Designing an antibody against BolA

A lysine near the start of a helix is the most distinctive residue of this site, offering a positive charge next to a small polar serine and a hydrophobic valine. The target is the cell division protein BolA from Gammaproteobacteria, and the binder is an antibody Fv. All structures and binding effects here come from computation, and none has been measured.

Target sequence: MESDKIKEMLASALGDCDIEVDITGNKLVLRLVSDIFEGLSQVKRQKKVYAILNDMVTSGEVHAVTMYTSTPREIGR

Starting antibody: VH: QVQLVQSGSELKKPGASVKVSCKASGYTFTDHYINWVRQAPGQGLEWMGWIDTIFGSPTYAQGFTGRFVFSLDTSVSTAYLQISSLKAEDTAVYYCARQADYDPEKGIFNDALDVWGQGTTVTVSS VL: DIQMTQSPSTLSASVGDRVTITCRASQSIDDDLAWYQQKPGKAPKLLIYKADYLESGVPSRFSGSGSGTEFTLTISSLQPDDFATYYCQQDETPPYTFGQGTKLEIK

The two are predicted to dock like this:
Amino acid sequence: MESDKIKEMLASALGDCDIEVDITGNKLVLRLVSDIFEGLSQVKRQKKVYAILNDMVTSGEVHAVTMYTSTPREIGR
Amino acid sequence: QVQLVQSGSELKKPGASVKVSCKASGYTFTDHYINWVRQAPGQGLEWMGWIDTIFGSPTYAQGFTGRFVFSLDTSVSTAYLQISSLKAEDTAVYYCARQADYDPEKGIFNDALDVWGQGTTVTVSS
Amino acid sequence: DIQMTQSPSTLSASVGDRVTITCRASQSIDDDLAWYQQKPGKAPKLLIYKADYLESGVPSRFSGSGSGTEFTLTISSLQPDDFATYYCQQDETPPYTFGQGTKLEIK
């Protein structure tokens, strides 16, 4: 599991998005800031991100994912 | 023992303000959005919007973008609905409701309202 | 905004009947639909989420089906406790609109 690969995968799928990735073993912590989340509940944001990561989660490469999703407006731009 | 307890009913005159509280217990308050739902006498349910309990970021349905304000006090696990410049047509029962979280056992992402407050009746009359 | 239309508006039925209530969305909501029961003077209670998942503690005589734009709530054998008003709600895209309700009355 590589941080740069995860960033590329997320950037390719989400477009304009600030992405921070922190990996500890098989645990993944993501901090994502993007206008793409505008109008979505936290659950729907998680659904969108999980769809991108699906193969890694189903394969067991990633055991746990923690996400912090926000819009630029929610965090003061 | 998950519950939402709302403040008591209010009788107000036109032009006044009201603030309804919704205190959560039995769960981690910041794990779930709080939604507000209006029900006018003899009418159906009307979604007013929600508030993100992490950022305090409200979203309002179009008819509620003016005199209606959602807010939080996370230190006491409480959401608030404030209505200013009250009108007779604001007479209704106002519900707070907890939005569902991701269900990892079933792999389900849904925003259904799984826990409801008992409702607060706001009556506006001259 | 996504319009949610329920039919019928009122339904009269007897204990033991099988009843079906329909909810129609003005555009596809996939399976993001919930059903609620409300008795007079009480808060709504979640029955069904994600079109066909039964909420914990809800009797198995309640079931939901559908996807896209057409959804049904079915009560397989009506009990006295089931006379209430029923609402659907889409939770695909805000605003999370409700149907206008179906009042289920004793015949």

Numbering runs sequentially along each chain. The target's G39, L40 and S41 form a loop leading into a helix that carries Q42 through K47 and Y50. Nearby lie a strand bearing T69 and S70 and a helical stretch with E74 and I75. The lysine, K44, forms a salt bridge with heavy-chain D111 and a hydrogen bond with the backbone of light-chain D91. The starting antibody is the first lead, and each mutant is made from, and compared with, the current lead.

1. The first mutant changes heavy-chain D to V at position 52 and F to L at position 55, both in CDR-H2. D52 sits near the like-charged target E74, while F55 rests against target S70, E74 and I75. Predicted affinity decreases sharply, and the model finds no reliable placement for the antibody. Losing the broad ring may outweigh any relief of charge repulsion, though valine could itself be a poor fit.

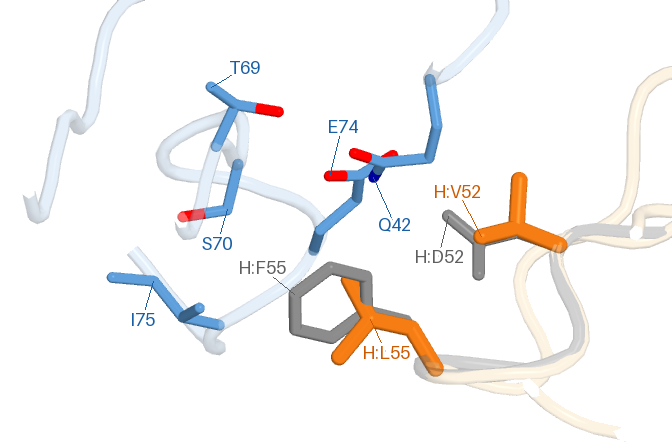
Heavy-chain D52V and F55L laid onto the earlier pose near target S70, E74 and I75, with old side chains gray, new ones orange and target residues blue. Each close-up shows one of several predicted models, with close polar atoms joined by dashes; the text counts only contacts that most of the models share.

2. Next come heavy-chain W to Q at position 50 and Q to S at position 99. W50, in CDR-H2, covers target L40 and S41, and Q99, in CDR-H3, only grazes S41. The result is a large decrease in predicted affinity, with no trustworthy pose. The tryptophan is the likelier loss, since glutamine offers the target loop much less surface, but the two mutations are not separated.

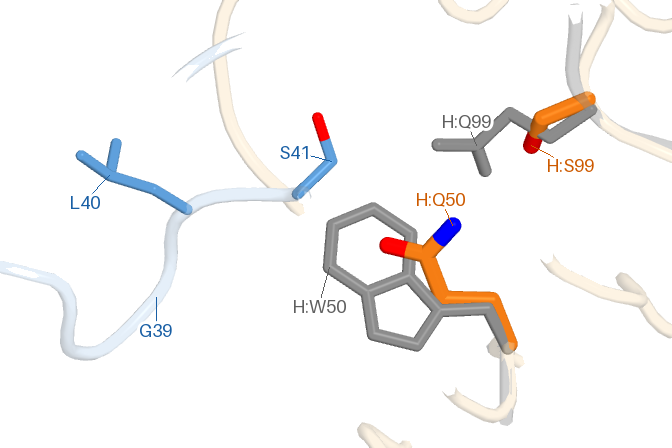
Heavy-chain W50Q and Q99S overlaid on the earlier pose beside target G39, L40 and S41.

3. Heavy-chain S to T at position 57 alters a CDR-H2 residue that just brushes target E74. Predicted affinity is essentially unchanged, so serine stays. Threonine makes the same glancing contact, and its extra methyl group apparently adds little.

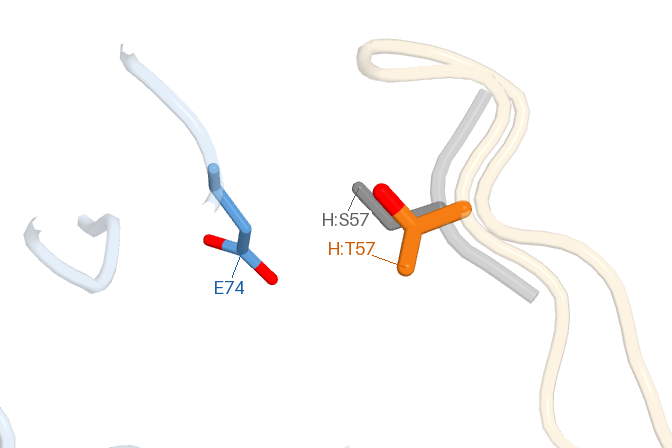
Heavy-chain S57T next to target E74.

4. This mutant pairs heavy-chain D to A at position 52 with F to I at position 109. D52 is the acid near target E74, and F109, in CDR-H3, lies along the target helix against V43, Q46, K47 and Y50. Predicted affinity decreases steeply, and the complex cannot be modelled with confidence. A shorter, branched isoleucine probably cannot span that helical face, although the alanine may share the blame.

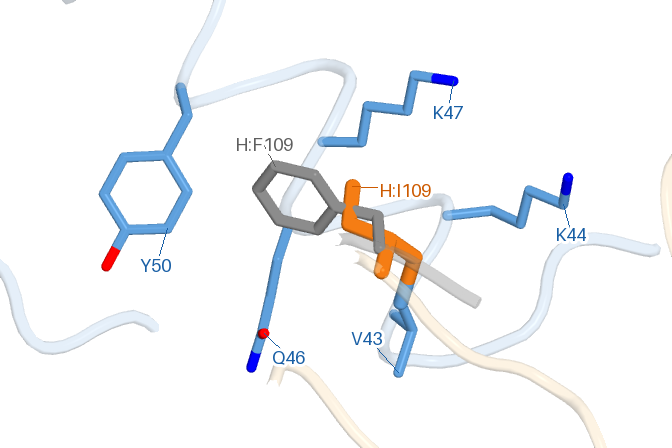
Heavy-chain F109I with target V43, K44, Q46, K47 and Y50.

5. Heavy-chain W to P at position 50 replaces the ring over target L40 and S41. This mutation alone brings a large decrease in predicted affinity and leaves the pose uncertain. Proline removes the aromatic surface and may also distort the antibody's strand. Together with the glutamine mutant, it suggests that the target loop needs a large, flat partner.

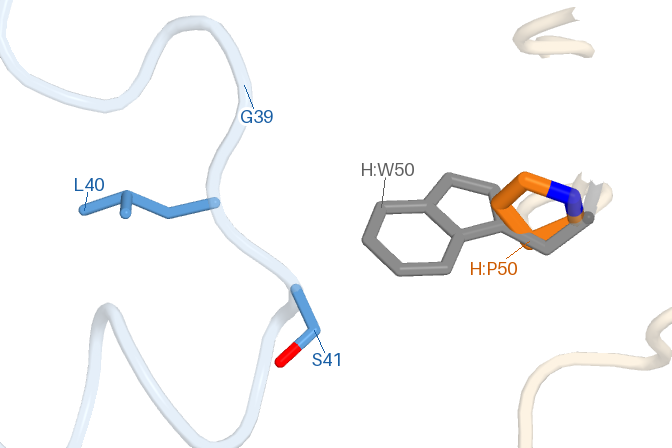
Heavy-chain W50P placed on the earlier pose by target G39, L40 and S41.

6. Heavy-chain D to R at position 111 reverses the charge of the CDR-H3 residue that hydrogen-bonds to target S41 and pairs with K44. Predicted affinity decreases greatly, and no convincing binding mode emerges. The likely reason is that a long positive side chain now faces the lysine where a compact acid complemented it.

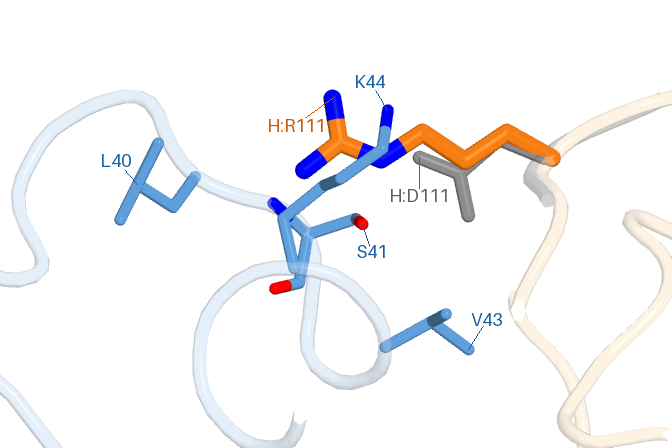
Heavy-chain D111R superposed on the earlier pose near target S41, V43 and K44.

7. Here heavy-chain D to N at position 111 accompanies light-chain Y to W at position 96. D111 holds target S41 and K44, which Y96, in CDR-L3, touches only lightly. The mutant shows a steep decrease in predicted affinity and no dependable pose. Asparagine keeps the shape of aspartate but cannot form the salt bridge, which points to the charge, though the bulkier tryptophan could also crowd the site.

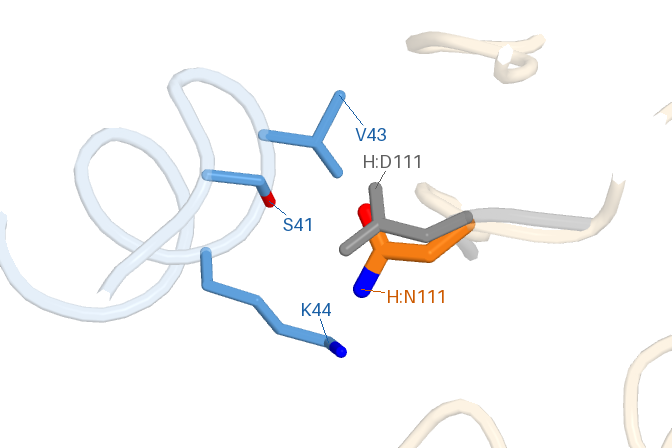
Heavy-chain D111N set onto the earlier pose with target S41, V43 and K44.

8. The mutations are heavy-chain D to N at position 52 and F to Y at position 55, again the acid near target E74 and the ring against S70, E74 and I75. Predicted affinity increases, and this mutant becomes the current lead. N52 lightly touches target R45 and E74, while Y55 keeps the ring's packing. Heavy-chain S57 gains a hydrogen bond to target E74, Y33 gains one to the L40 backbone, and the D31 backbone gains one to Q42. Removing the repulsion plausibly helps when position 52 stays polar and position 55 aromatic, unlike in the valine and alanine mutants, but neither mutation is tested alone.

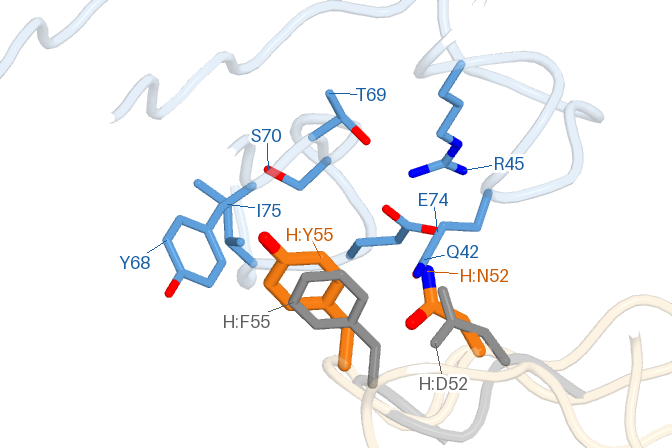
Heavy-chain D52N and F55Y among target R45, T69, S70, E74 and I75.

9. Heavy-chain N to V at position 110 changes a CDR-H3 residue in marginal contact with target V43. Predicted affinity decreases, and the lead keeps its asparagine. Valine's contact is just as faint, so the interface offers no explanation. A branched residue might unsettle the loop between heavy-chain F109 and D111.

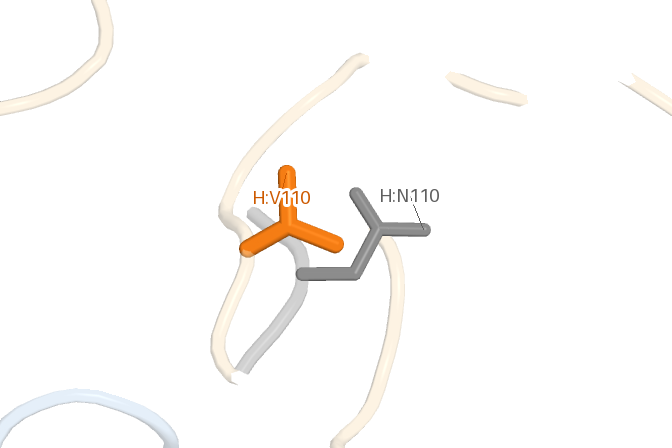
Heavy-chain N110V, with no target residue close enough to be drawn.

10. Heavy-chain N to M at position 110 is combined with D to Y at position 111. N110 skims target V43, and D111 engages S41 and K44. A large decrease in predicted affinity follows, and the antibody has no well-defined placement. As with arginine and asparagine at position 111, the lysine loses its acidic partner, which is probably the main cost.

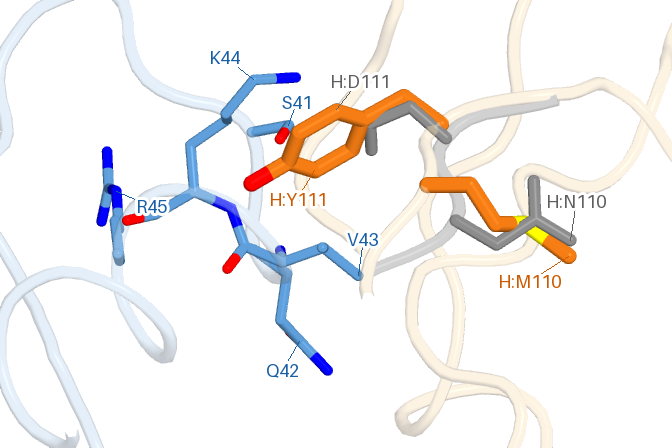
Heavy-chain N110M and D111Y laid over the earlier pose near target S41, V43 and K44.

11. Two CDR-H3 residues change: heavy-chain Y to T at position 102 and D to E at position 111. In the current lead Y102 leans against target Y50, while D111 bonds to S41 and K44. Predicted affinity decreases, so neither is kept. E111 preserves the hydrogen bond and salt bridge and adds packing against target V43 and K44. T102 hydrogen-bonds to target Q46, and heavy-chain P104 now meets Y50. The contacts look reasonable, so the cost may lie in the lost ring or in accommodating a longer acid.

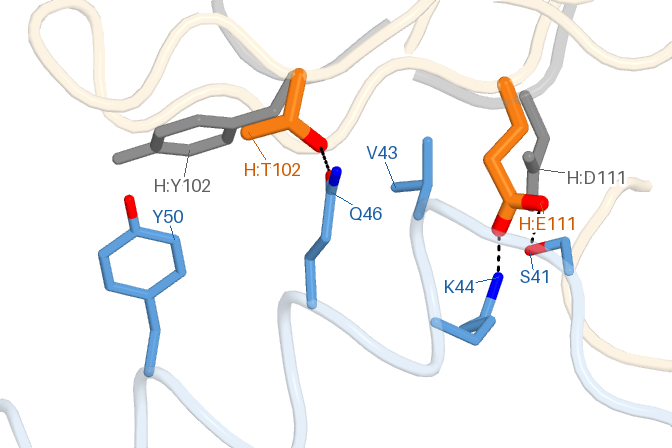
Heavy-chain Y102T and D111E with target S41, V43, K44, Q46 and Y50.

12. Heavy-chain Y to D at position 33 replaces a CDR-H1 ring that lies against target S41 and Q42 and hydrogen-bonds to the L40 and Q42 backbone. Predicted affinity increases, making this the current lead. D33 hydrogen-bonds to both the backbone and side chain of target Q42. Heavy-chain T53 and the T30 backbone also bond to Q42, the D31 backbone lets go of it, and W50 reaches target G39. Aspartate suits the exposed backbone amides at the start of a helix, and its small size may let neighboring residues close in.

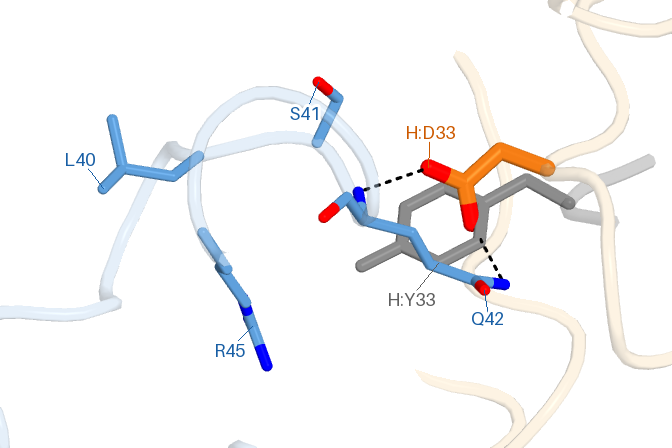
Heavy-chain Y33D beside target L40, S41, Q42 and R45.

13. This mutant carries heavy-chain Q to I at position 99 and K to R at position 106, both in CDR-H3. Q99 hardly reaches target S41, and K106 has no persistent target contact. Predicted affinity increases, and both mutations pass into the current lead. I99 nestles against target V43, while R106 still has no steady partner. Heavy-chain Y102 leaves target Y50 for V43 and Q46, hydrogen-bonding to the latter. Light-chain K50 loses its like-charge approach to target K47, and light-chain Y96 loses a hydrogen bond to K44. Better hydrophobic cover for V43 is the most plausible explanation, though an indirect effect of arginine remains possible.

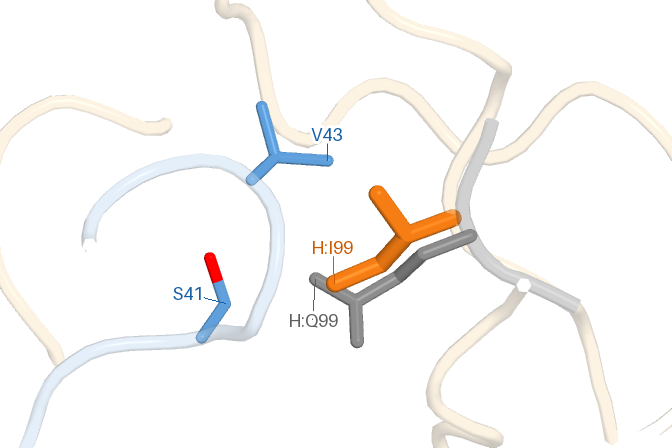
Heavy-chain Q99I near target S41 and V43.

14. Heavy-chain Y to R at position 55 comes with S to N at position 57. Y55 now contacts target T69, S70, E74 and I75 and hydrogen-bonds to the T69 backbone, while S57 bonds to E74. Predicted affinity decreases, and the lead stands. R55 forms a salt bridge with target E74 and a hydrogen bond with S70, N57 still bonds to E74, and light-chain D32 gains a salt bridge with K44. Contact with target T69 and I75 disappears, however, suggesting that charge pairing does not make up for the ring.

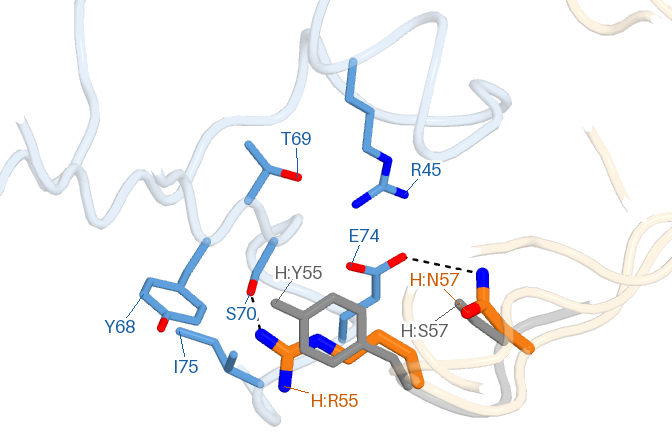
Heavy-chain Y55R and S57N facing target T69, S70, E74 and I75.

15. Valine enters twice, through heavy-chain T to V at position 30 and P to V at position 104. The T30 backbone hydrogen-bonds to target Q42, and P104 sits against Y50. There is no appreciable change in predicted affinity, and neither is adopted. Both contacts survive, presumably because one uses only backbone and the other needs just a small nonpolar surface.

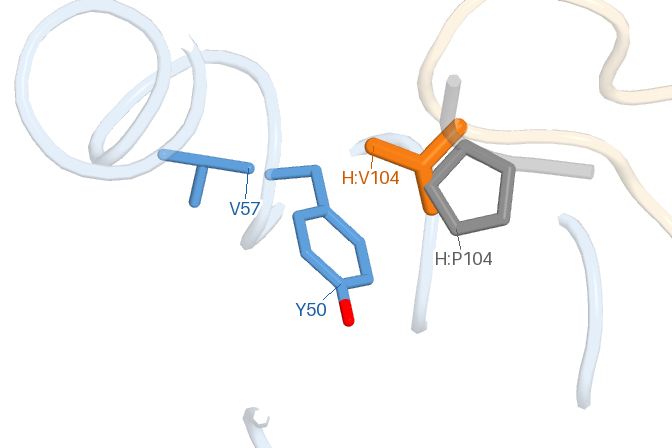
Heavy-chain P104V with target Y50 and V57.

16. Heavy-chain D to N at position 31 is paired with Y to F at position 102. D31 grazes target Q42, while Y102 contacts V43 and Q46 and hydrogen-bonds to Q46. Predicted affinity holds steady, leaving the lead as it is. N31 remains peripheral, and F102 keeps the packing without the hydrogen bond, so the ring seems to matter more than its hydroxyl.

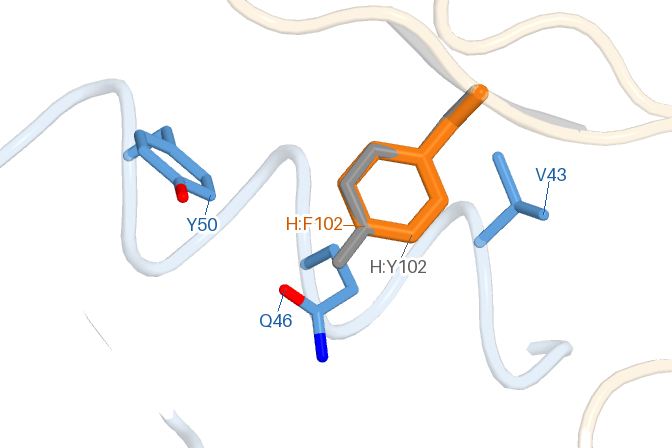
Heavy-chain Y102F against target V43, Q46 and Y50.

17. Two acids change length: heavy-chain D to E at position 111 and light-chain E to D at position 92. D111 bonds to target S41 and K44, and E92, in CDR-L3, only brushes K44. Predicted affinity decreases markedly. E111 keeps the aspartate's bonds and adds contacts with target V43 and K44, and light-chain Y96 and the D92 backbone hydrogen-bond to K44. Yet heavy-chain Y102 loses target V43 and Q46, and light-chain K50 again approaches K47. The longer acid may shift the fit along the helix, although both glutamate mutants carry a second mutation.

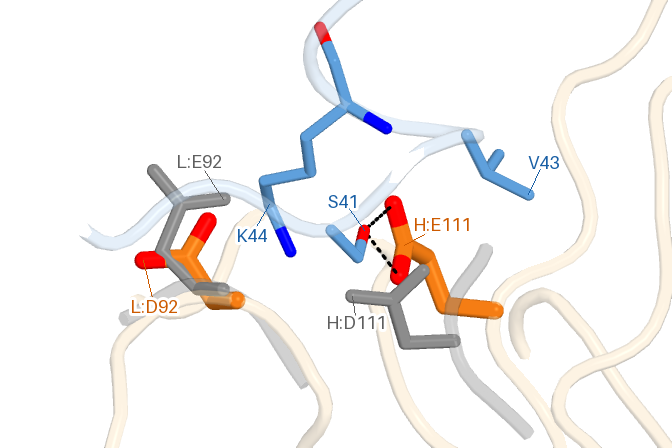
Heavy-chain D111E and light-chain E92D around target S41, V43 and K44.

The best design overall is mutant 13, which carries heavy-chain Y33D, D52N, F55Y, Q99I and K106R with an unchanged light chain. Its predicted affinity is far higher than that of the starting antibody, and its interface is modelled with confidence.

Final antibody: VH: QVQLVQSGSELKKPGASVKVSCKASGYTFTDHDINWVRQAPGQGLEWMGWINTIYGSPTYAQGFTGRFVFSLDTSVSTAYLQISSLKAEDTAVYYCARIADYDPERGIFNDALDVWGQGTTVTVSS VL: DIQMTQSPSTLSASVGDRVTITCRASQSIDDDLAWYQQKPGKAPKLLIYKADYLESGVPSRFSGSGSGTEFTLTISSLQPDDFATYYCQQDETPPYTFGQGTKLEIK

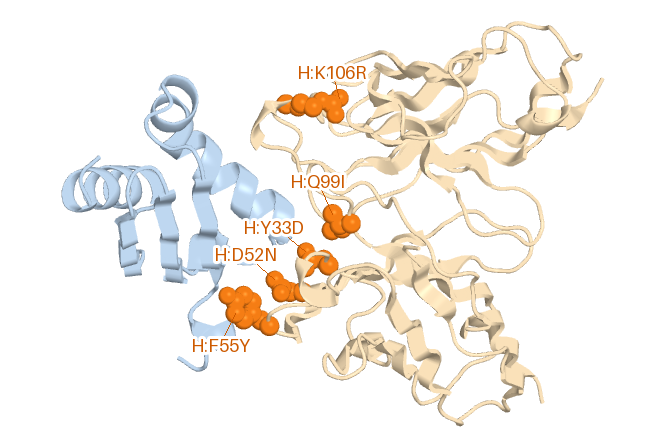
The whole final complex, with the target pale blue, the antibody pale orange and side chains that differ from the start as orange spheres.

The predictions favor a binder that grips the start of the target helix with short acids: heavy-chain D111 for S41 and K44, and heavy-chain D33 for Q42. Around these, they favor aromatic surfaces, with heavy-chain W50 over the target's G39 to S41 loop, F109 along the helix from V43 to Y50, and Y55 across T69, S70, E74 and I75. Target V43 appears to suit hydrophobic cover from heavy-chain I99 and a ring at position 102, while target E74 suits neutral polar neighbors such as heavy-chain N52 and S57. Heavy-chain positions 30, 31 and 104 tolerate the modest changes tried.

The predictions argue against reversing, neutralizing or lengthening the acid at heavy-chain position 111, removing the rings at 50, 55 or 109, and placing valine at 110. Much of this evidence comes from paired mutations, so it is firmest for keeping heavy-chain W50, avoiding arginine at 111 and valine at 110, and choosing aspartate over tyrosine at 33.